Side-chain swaps in a minibinder against a Campylobacter coli DUF1919 protein

The target is a DUF1919 domain-containing protein from Campylobacter coli.

Target sequence: MISIFSNNCIAGFLYCDYKIKFLSPTINLQLTPVDFIKMCSHLDYYLSLEIKEIKVDDKVLSKFKDVGGGNNINFPVGMLGDLMIFFQHYKNINEAIEKWNYRKNRIVKKKYIIMNYINYEAYPCHKDFQEIIAMFKEVPYEKKFFYILLKI

Starting binder sequence: MKKLKKRLRKLFKKHGLNVSFFDDDDDYGSFDSSSDTFVVLTMQSDDIEIQKQVAKLVIEDWFGVNPFDDDE

Computed backbone of the complex, before any changes:
């Protein structure tokens, strides 16, 4: 059994296609590529924290655009410490917290896949892209995959 | 890694797309997929079905054909 961590919905889709129950908390949600790298670099620390709901304001909307999101958020948004999580496919924050905690307890220790995704055109730090790859390389898990959308 | 790259190039050709790996001599400098377990690629599609197929090829390269089979 393998725990897949992803900053987009790919982990959930893969588990469904393989007909396996969800073995990680990063299901049907999004984080920015840099927040995801930070989470995975200090995974035990961040998994020890509680998710706290935040109100959608201009700062939250601006960060949602960094993941290729639109001008409106109609789903719960939470903070895991300093990391912002967009619970895009959840009805409310209570469902998101319940599923996060339940799936967190299913993590298969030391059998991780780390999958990071970036839409290069949507992410505002284009010149820092090589730095983002270098940060991802330093994530302390062996099996790491970075999918980069680059349309030009 | 050589076999994985060949399979991925074949997948992208089937969809009429290009793919680049950061361990090739390319415009992105010194970043590379320097180990069998660190893969960085660029492509011109945001289609989730293609993303899934890419991920499955990578997972199968790392863990074999039945990657989620438990030990007996």
């Amino acid at each position: 059994m393998i725990s897949i961590f992803s900053n987009n919905c790919i982990a959930g889709f893969l588990y469904c296609d393989y007909k396996i129950k969800f073995l990680s908390p990063t299901i049907n949600l999004q984080l920015t590529p840099v927040d995801f790298i930070k989470m995975c670099s200090h995974l035990d620390y961040y998994l020890s924290l509680e998710i706290k709901e935040i109100k959608v304001d201009d700062k939250v909307l601006s960060k949602f655009k960094d993941v290729g999101g639109g001008n409106n958020i109609n789903f719960p948004v939470g903070m895991l410490g300093d990391l912002m999580i967009f619970f895009q496919h959840y009805k409310n924050i209570n469902e998101a917290i319940e599923k996060w905690n339940y799936r967190k307890n299913r993590i298969v220790k030391k059998k991780y896949i780390i999958m990071n995704y970036i839409n290069y055109e949507a992410y505002p730090c284009h010149k820092d892209f090589q730095e983002i790859i270098a940060m991802f390389k330093e994530v302390p898990y062996e099996k790491k995959f970075f999918y980069i959308l680059l349309k030009i | 890694m050589k076999k994985l790259k060949k399979r991925l190039r074949k997948l992208f050709k089937k969809h009429g797309l290009n793919v680049s790996f950061f361990d090739d001599d390319d415009d992105y400098g010194s970043f590379d997929s320097s180990s069998d377990t660190f893969v960085v690629l660029t492509m011109q599609s945001d289609d989730i079905e293609i993303q899934k197929q890419v991920a499955k090829l990578v997972i199968e390269d790392w863990f074999g054909v039945n990657p989620f089979d438990d030990d007996e």

All structures and binding effects here are predictions from computed models, not measurements.

The first mutant of the starting binder, which serves as the template, has valine in place of Phe38, tryptophan in place of Gln51 and arginine in place of Phe63. Strand residue Phe38 lies against the target's Phe136, Lys137 and Lys144. In the binder's second helix, Gln51 meets the target's Tyr117 and Tyr147, and Phe63 meets its Ile2, Ile113 and Lys143. The mutant is predicted to bind more loosely than the template and is dropped. Val38 only grazes the target, Trp51 trades target Tyr117 for Ile10, and Arg63 brings its positive charge near target Lys111. Lost packing and repulsion may both contribute.

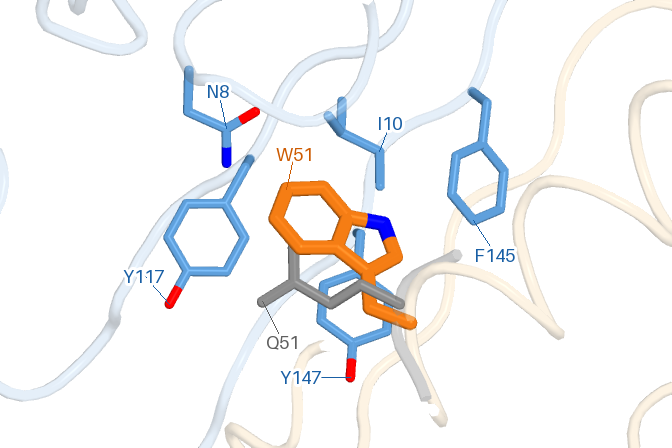
Tryptophan in place of Gln51 near target Ile10, Tyr117 and Tyr147, with the old side chain gray, the new one orange and target residues blue. Throughout, dashed lines are the polar contacts of just the one model drawn; the text goes by what most predictions agree on, which may be fewer bonds.

The second mutant has threonine in place of Ile59, a helix residue touching the target's Ile113 and Met115, and serine in place of Asp70, a loop residue touching its Met1. The calculations indicate that the pair strongly disfavors complex formation, and the template stays. The model cannot place this binder reliably, so contacts offer no explanation. A smaller, polar residue at 59 may suit its greasy surroundings poorly, but neither swap is tested alone.

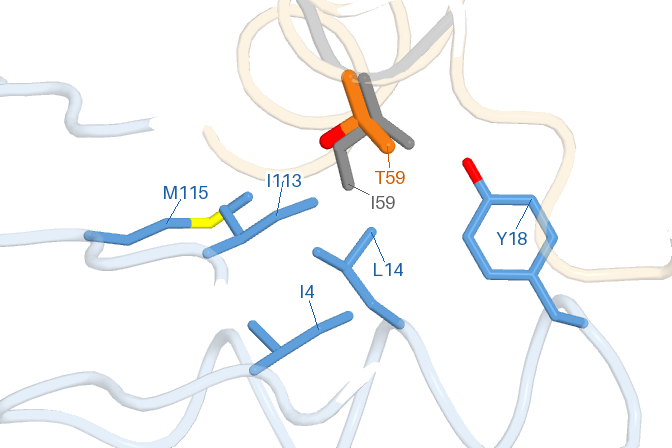
Threonine in place of Ile59, with target Leu14, Ile113 and Met115.

Next come tyrosine in place of Phe22, a loop residue resting on the target's Phe129, Ile133 and Ile148, and valine in place of Phe63, beside its Ile2, Ile113 and Lys143. If we introduce both, we expect steady binding, and neither is kept. Tyr22 retains only target Ile133, while Val63 keeps Ile2 and Lys143. A smaller hydrophobic side chain appears tolerable at 63.

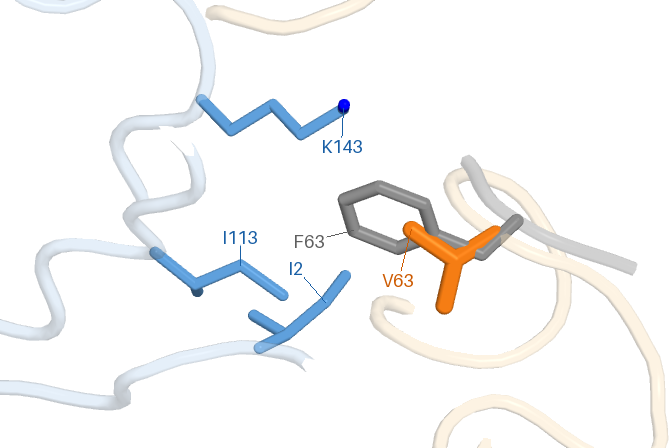
Valine in place of Phe63, with target Ile2, Ile113 and Lys143.

Another mutant has leucine in place of Phe38, next to the target's Phe136, Lys137 and Lys144, and tyrosine in place of Phe68, a loop residue among its Ile2, Ile4, Tyr15, Tyr18 and Ile20. With these swaps, the binder is predicted to grip about as well as before, so the template stands. Leu38 keeps the same partners. Tyr68 loses target Ile4 but reaches Met1 and hydrogen-bonds to the Ile2 backbone. Both swaps preserve much of the original packing, which may explain the tie.

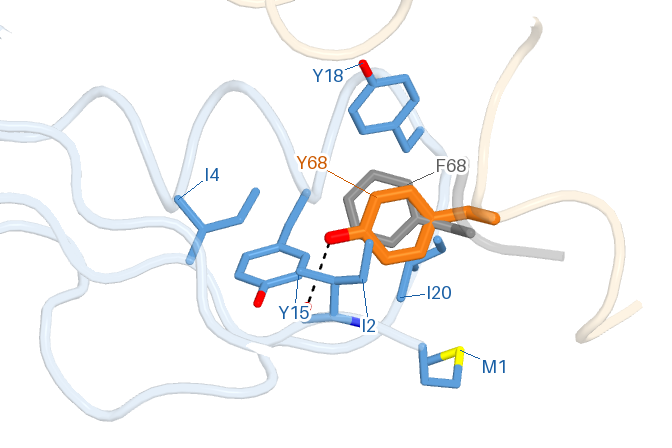
Tyrosine in place of Phe68, with target Ile2, Ile4, Tyr15, Tyr18 and Ile20.

The fifth mutant has leucine in place of Val39, isoleucine in place of Val40 and threonine in place of Ser45. Val39 pairs its backbone with the target's Lys144 and Phe146 and touches Phe145. Val40 contacts target Ile133 and Phe146, and loop residue Ser45 makes a backbone hydrogen bond to target Tyr147. The mutant is classed as affinity-enhancing in the predictions and becomes the template. The backbone bonds persist, Ile40 additionally reaches target Ile148, and the binder's Thr42 gains target Leu150. Fuller hydrophobic packing along the strand may outweigh losses such as the salt bridge from binder Asp46 to target Lys151, though no single swap can be credited.

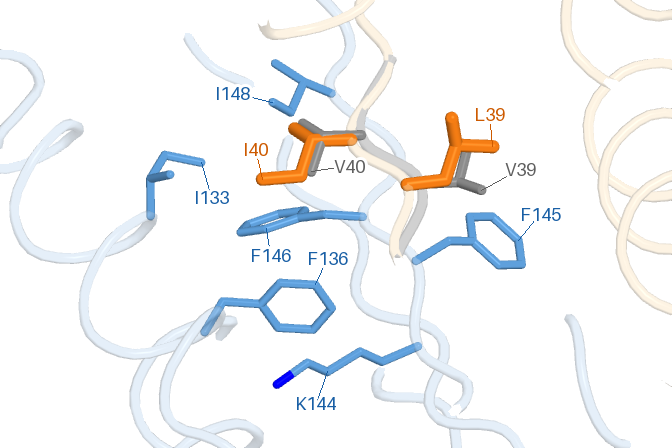
Isoleucine in place of Val40 and leucine in place of Val39, with target Ile133, Phe145, Phe146 and Ile148.

The next mutant has glutamate in place of Leu41, glutamine in place of Lys52 and tyrosine in place of Phe63. Strand residue Leu41 touches the target's Phe145 and Tyr147 and pairs its backbone with Phe146 and Ile148. Helix residue Lys52 forms a salt bridge with target Asp17, and Phe63 sits by target Ile2, Ile113 and Lys143. Against the template, these swaps are predicted to leave a far poorer binder, and they are discarded. Tyr63 gains a hydrogen bond to the target's Tyr112 backbone, but Gln52 lacks the salt bridge, and both Glu41 and the binder's Thr37 lose their backbone pairing. A charge on this aromatic surface plausibly unsettles the strand, although the other swaps may share the cost.

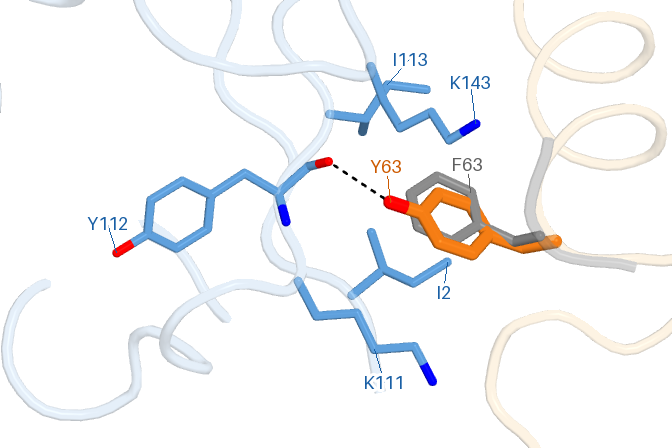
Tyrosine in place of Phe63, with target Ile2, Lys111, Tyr112 and Lys143.

A single swap puts alanine in place of Leu41, whose side chain lies on the target's Phe145 and Tyr147. This binder is predicted to be tighter and becomes the template. Ala41 gives up those contacts but preserves the backbone bonds to target Phe146 and Ile148. The binder's Met43 now reaches target Phe145, and its Asp46 regains the salt bridge to Lys151. A small, uncharged residue seems to leave room for its neighbors to settle.

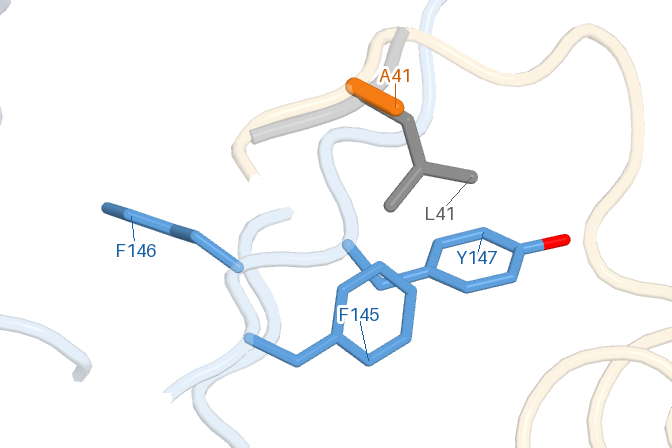
Alanine in place of Leu41, with target Phe145, Phe146 and Tyr147.

Tyrosine in place of Phe22 is then tested alone, in a template where the phenylalanine touches only the target's Ile133. The calculations indicate that it is neutral toward complex formation, and it is not retained. Tyr22 keeps that contact and adds a hydrogen bond to target Gln130. Such a bond may do little more than replace bonds to water.

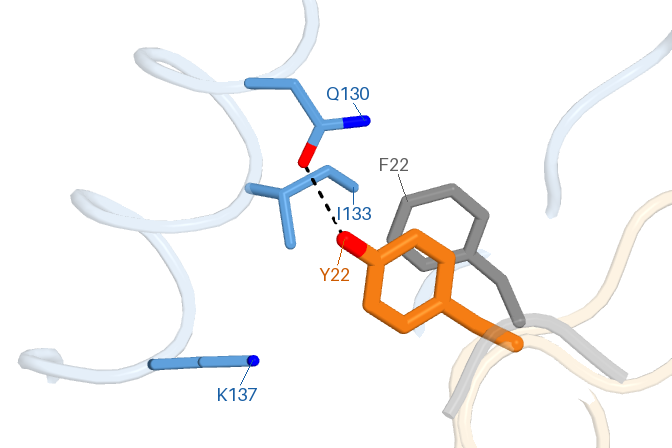
Tyrosine in place of Phe22, with target Gln130, Ile133 and Lys137.

The ninth mutant has leucine in place of Ala41, tryptophan in place of Gln51 and isoleucine in place of Phe68. Ala41 supplies backbone pairing, Gln51 touches the target's Tyr147, and Phe68 contacts its Met1, Ile2, Tyr15, Tyr18 and Ile20. If we introduce these swaps, we expect looser binding, so the template is unchanged. Leu41 takes target Phe145 back from the binder's Met43, Trp51 adds target Ile10 and Tyr117, and Ile68 holds only Tyr18 and Ile20. Reversing the alanine swap probably hurts, and losing the ring at 68 may too.

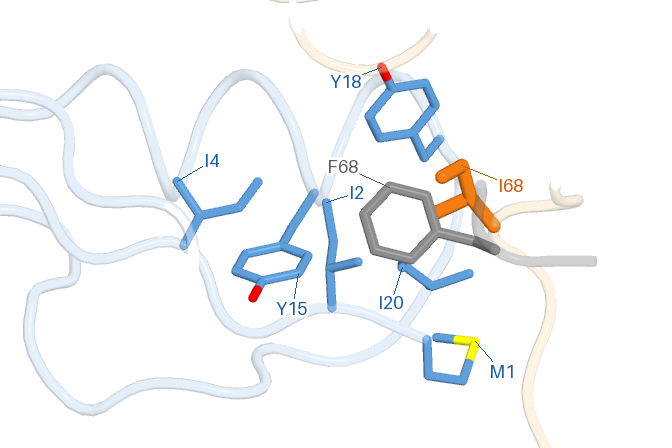
Isoleucine in place of Phe68, with target Ile2, Tyr15, Tyr18 and Ile20.

Another mutant combines tyrosine in place of Phe22, beside the target's Ile133, with arginine in place of Ala55, a helix residue facing its Leu14 and Met115. With this pair, the binder is predicted to grip less well, and both are set aside. Tyr22 again bonds to target Gln130, while Arg55 extends to Ile10, Phe145 and Tyr147. Since the tyrosine alone is neutral, the arginine is the likely cause. Its extra contacts probably cannot repay the cost of crowding a charge among hydrophobic residues.

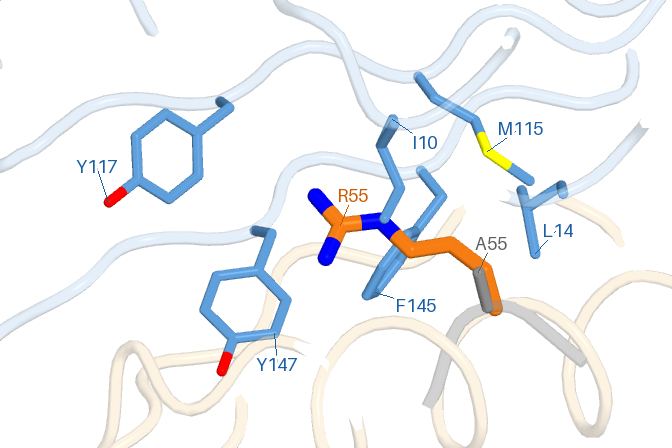
Arginine in place of Ala55, with target Ile10, Leu14, Met115, Phe145 and Tyr147.

Two loop swaps follow, glycine in place of Asp26 and glycine in place of Thr37. Asp26 has no lasting target contact, whereas Thr37 hydrogen-bonds to the target's Glu142 backbone, touches Lys143 and pairs backbones with Lys144. The predicted classification is affinity-neutral, and the template stays. Gly26 remains uninvolved, and Gly37 keeps only the bond to target Lys144, suggesting that the threonine side chain is dispensable.

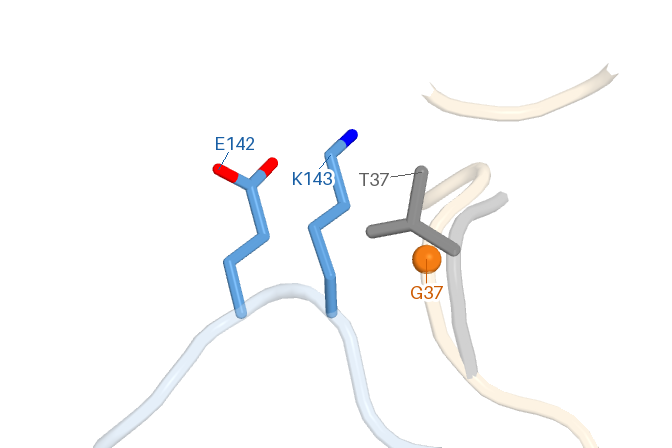
Glycine in place of Thr37, with target Glu142 and Lys143.

The twelfth mutant has glutamine in place of Ser35, tryptophan in place of Phe38 and glutamate in place of Gln51. Loop residue Ser35 grazes the target's Glu142, Phe38 lies against its Phe136, Lys137 and Lys144, and Gln51 meets its Tyr147. Relative to the template, the swaps are predicted to make a much poorer binder and are rejected. Gln35 has no stable partner, Trp38 loses target Phe136, and Glu51 still touches Tyr147. The binder's Ile40 and Met43 also shed contacts. Bulk at 38 or charge at 51 could be responsible, but the effects cannot be separated.

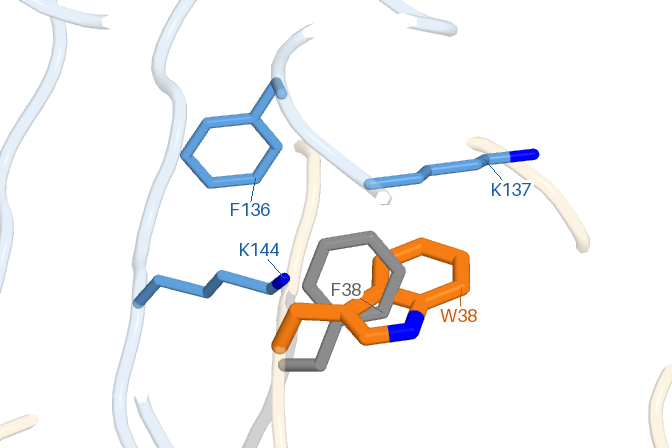
Tryptophan in place of Phe38, with target Phe136, Lys137 and Lys144.

The next has lysine in place of Thr37, which runs along the target's Glu142 to Lys144, and tyrosine in place of Val54, a helix residue touching its Phe145 and Tyr147. This binder is predicted to be looser than the template and is not kept. Lys37 touches target Glu142 but loses the backbone bond to Lys144 that glycine preserves. Tyr54 keeps the same partners, while the binder's Leu39 and Met43 lose target Phe145. Frayed strand pairing and crowding by the tyrosine are both plausible causes.

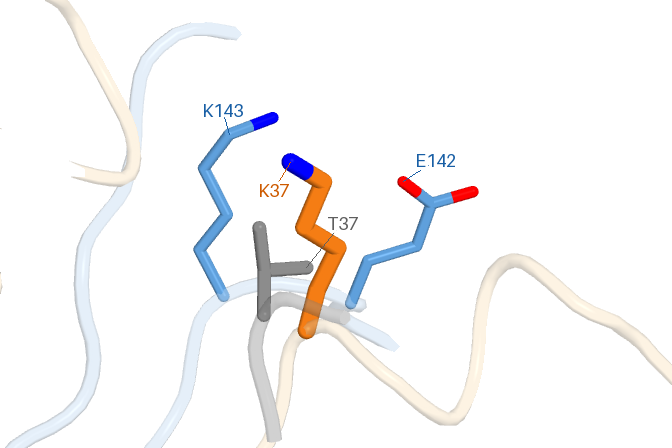
Lysine in place of Thr37, with target Glu142 and Lys143.

Arginine in place of Phe63 is then tested alone, replacing the ring that meets the target's Ile2, Ile113 and Lys143. The calculations indicate that it strongly disfavors complex formation, so the phenylalanine stays. Arg63 keeps only target Ile2 and lies near Lys111. The binder shifts position, and its Asp46 loses the salt bridge to target Lys151. Because valine appears tolerated here, a positive charge at a hydrophobic site flanked by lysines is a likelier problem than loss of the ring.

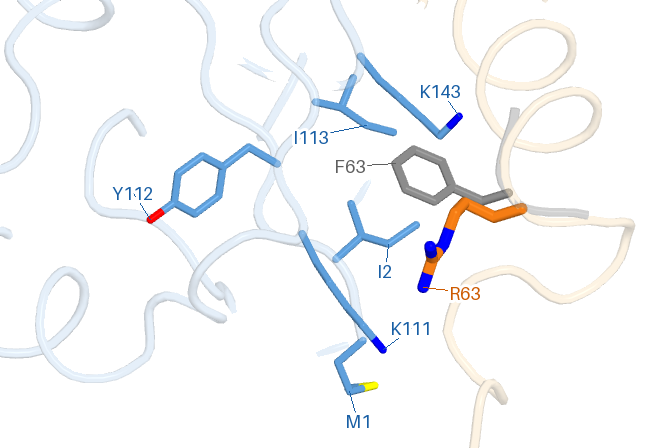
Arginine in place of Phe63, with target Ile2, Lys111, Ile113 and Lys143.

A further mutant has glutamate in place of Asp24, a loop residue without lasting target contact, and glycine in place of Thr37, beside the target's Glu142 to Lys144. If we introduce the pair, we expect little change in binding, and the template remains. Glu24 finds no steady partner, and Gly37 again holds the backbone bond to target Lys144, which seems to be what matters at this position.

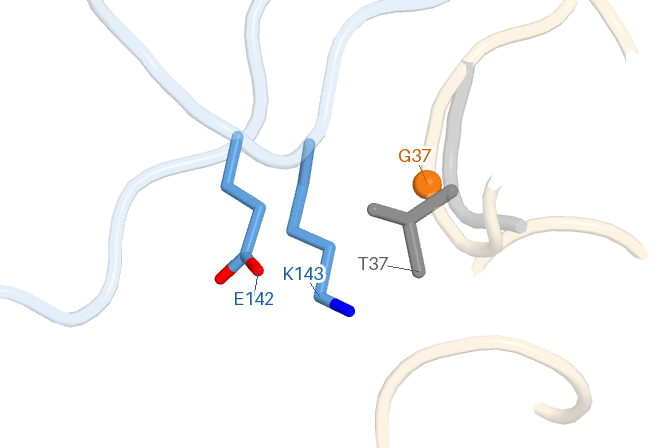
Glycine in place of Thr37, with target Glu142 and Lys143.

The sixteenth mutant has tyrosine in place of Phe22, which touches the target's Ile133, and glutamate in place of Phe38, which touches its Phe136, Lys137 and Lys144. With these swaps, the binder is predicted to grip better, and it becomes the template. Glu38 forms salt bridges with both target lysines, while Tyr22 bonds to target Gln130 and touches Ile133 and Lys137. The tyrosine is neutral alone, so charge pairing by the glutamate probably drives the gain, though the two may cooperate.

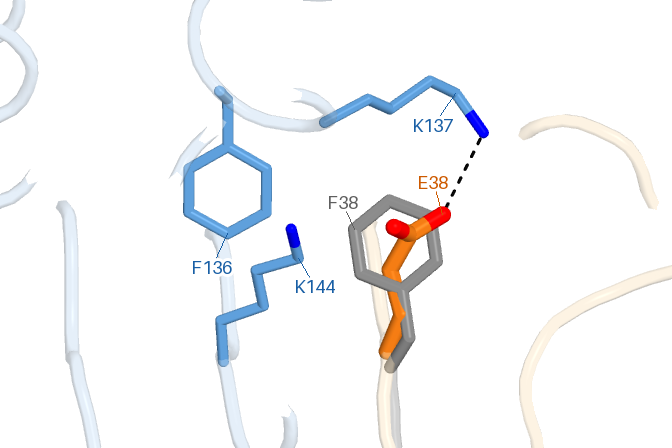
Glutamate in place of Phe38, with target Phe136, Lys137 and Lys144.

This mutant is the best design overall, with a confidently modelled interface and predicted binding far stronger than at the start. It carries Tyr22, Glu38, Leu39, Ile40, Ala41 and Thr45.

Final binder sequence: MKKLKKRLRKLFKKHGLNVSFYDDDDDYGSFDSSSDTELIATMQTDDIEIQKQVAKLVIEDWFGVNPFDDDE

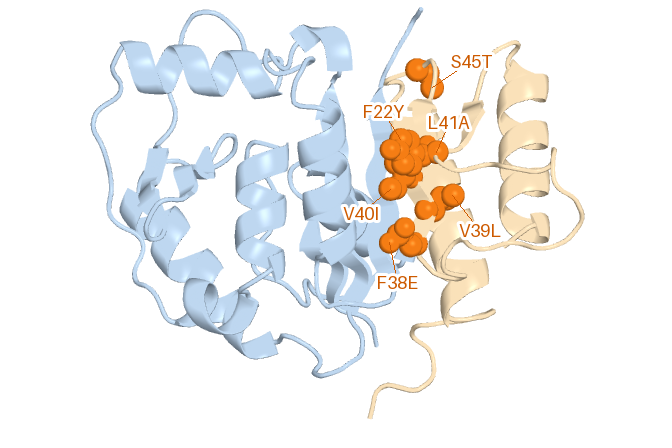
The final complex, with the target pale blue, the binder pale orange and side chains that differ from the start as orange spheres.

The predictions favor a binder whose residues 37 to 43 pair their backbone with the target's Lys144 to Leu150. Along that stretch they favor an acidic side chain at 38 between target Lys137 and Lys144, aliphatic residues at 39 and 40, and alanine at 41, which leaves Met43 room on target Phe145. The binder's helix presents hydrophobic Val54, Ala55, Val58, Ile59, Trp62 and Phe63 to the surface around target Leu14, Ile113, Met115 and Phe145. Binder Lys52 and Lys56 pair with target Asp17, binder Asp46 pairs with target Lys151, and an aromatic ring at 68 fits among target Ile2, Tyr15, Tyr18 and Ile20.

The predictions most clearly disfavor arginine at 55 or 63. Less certainly, since these swaps come only in combinations, they argue against glutamate at 41, threonine at 59, lysine at 37, bulky aromatics at 51 or 54, and tryptophan at 38.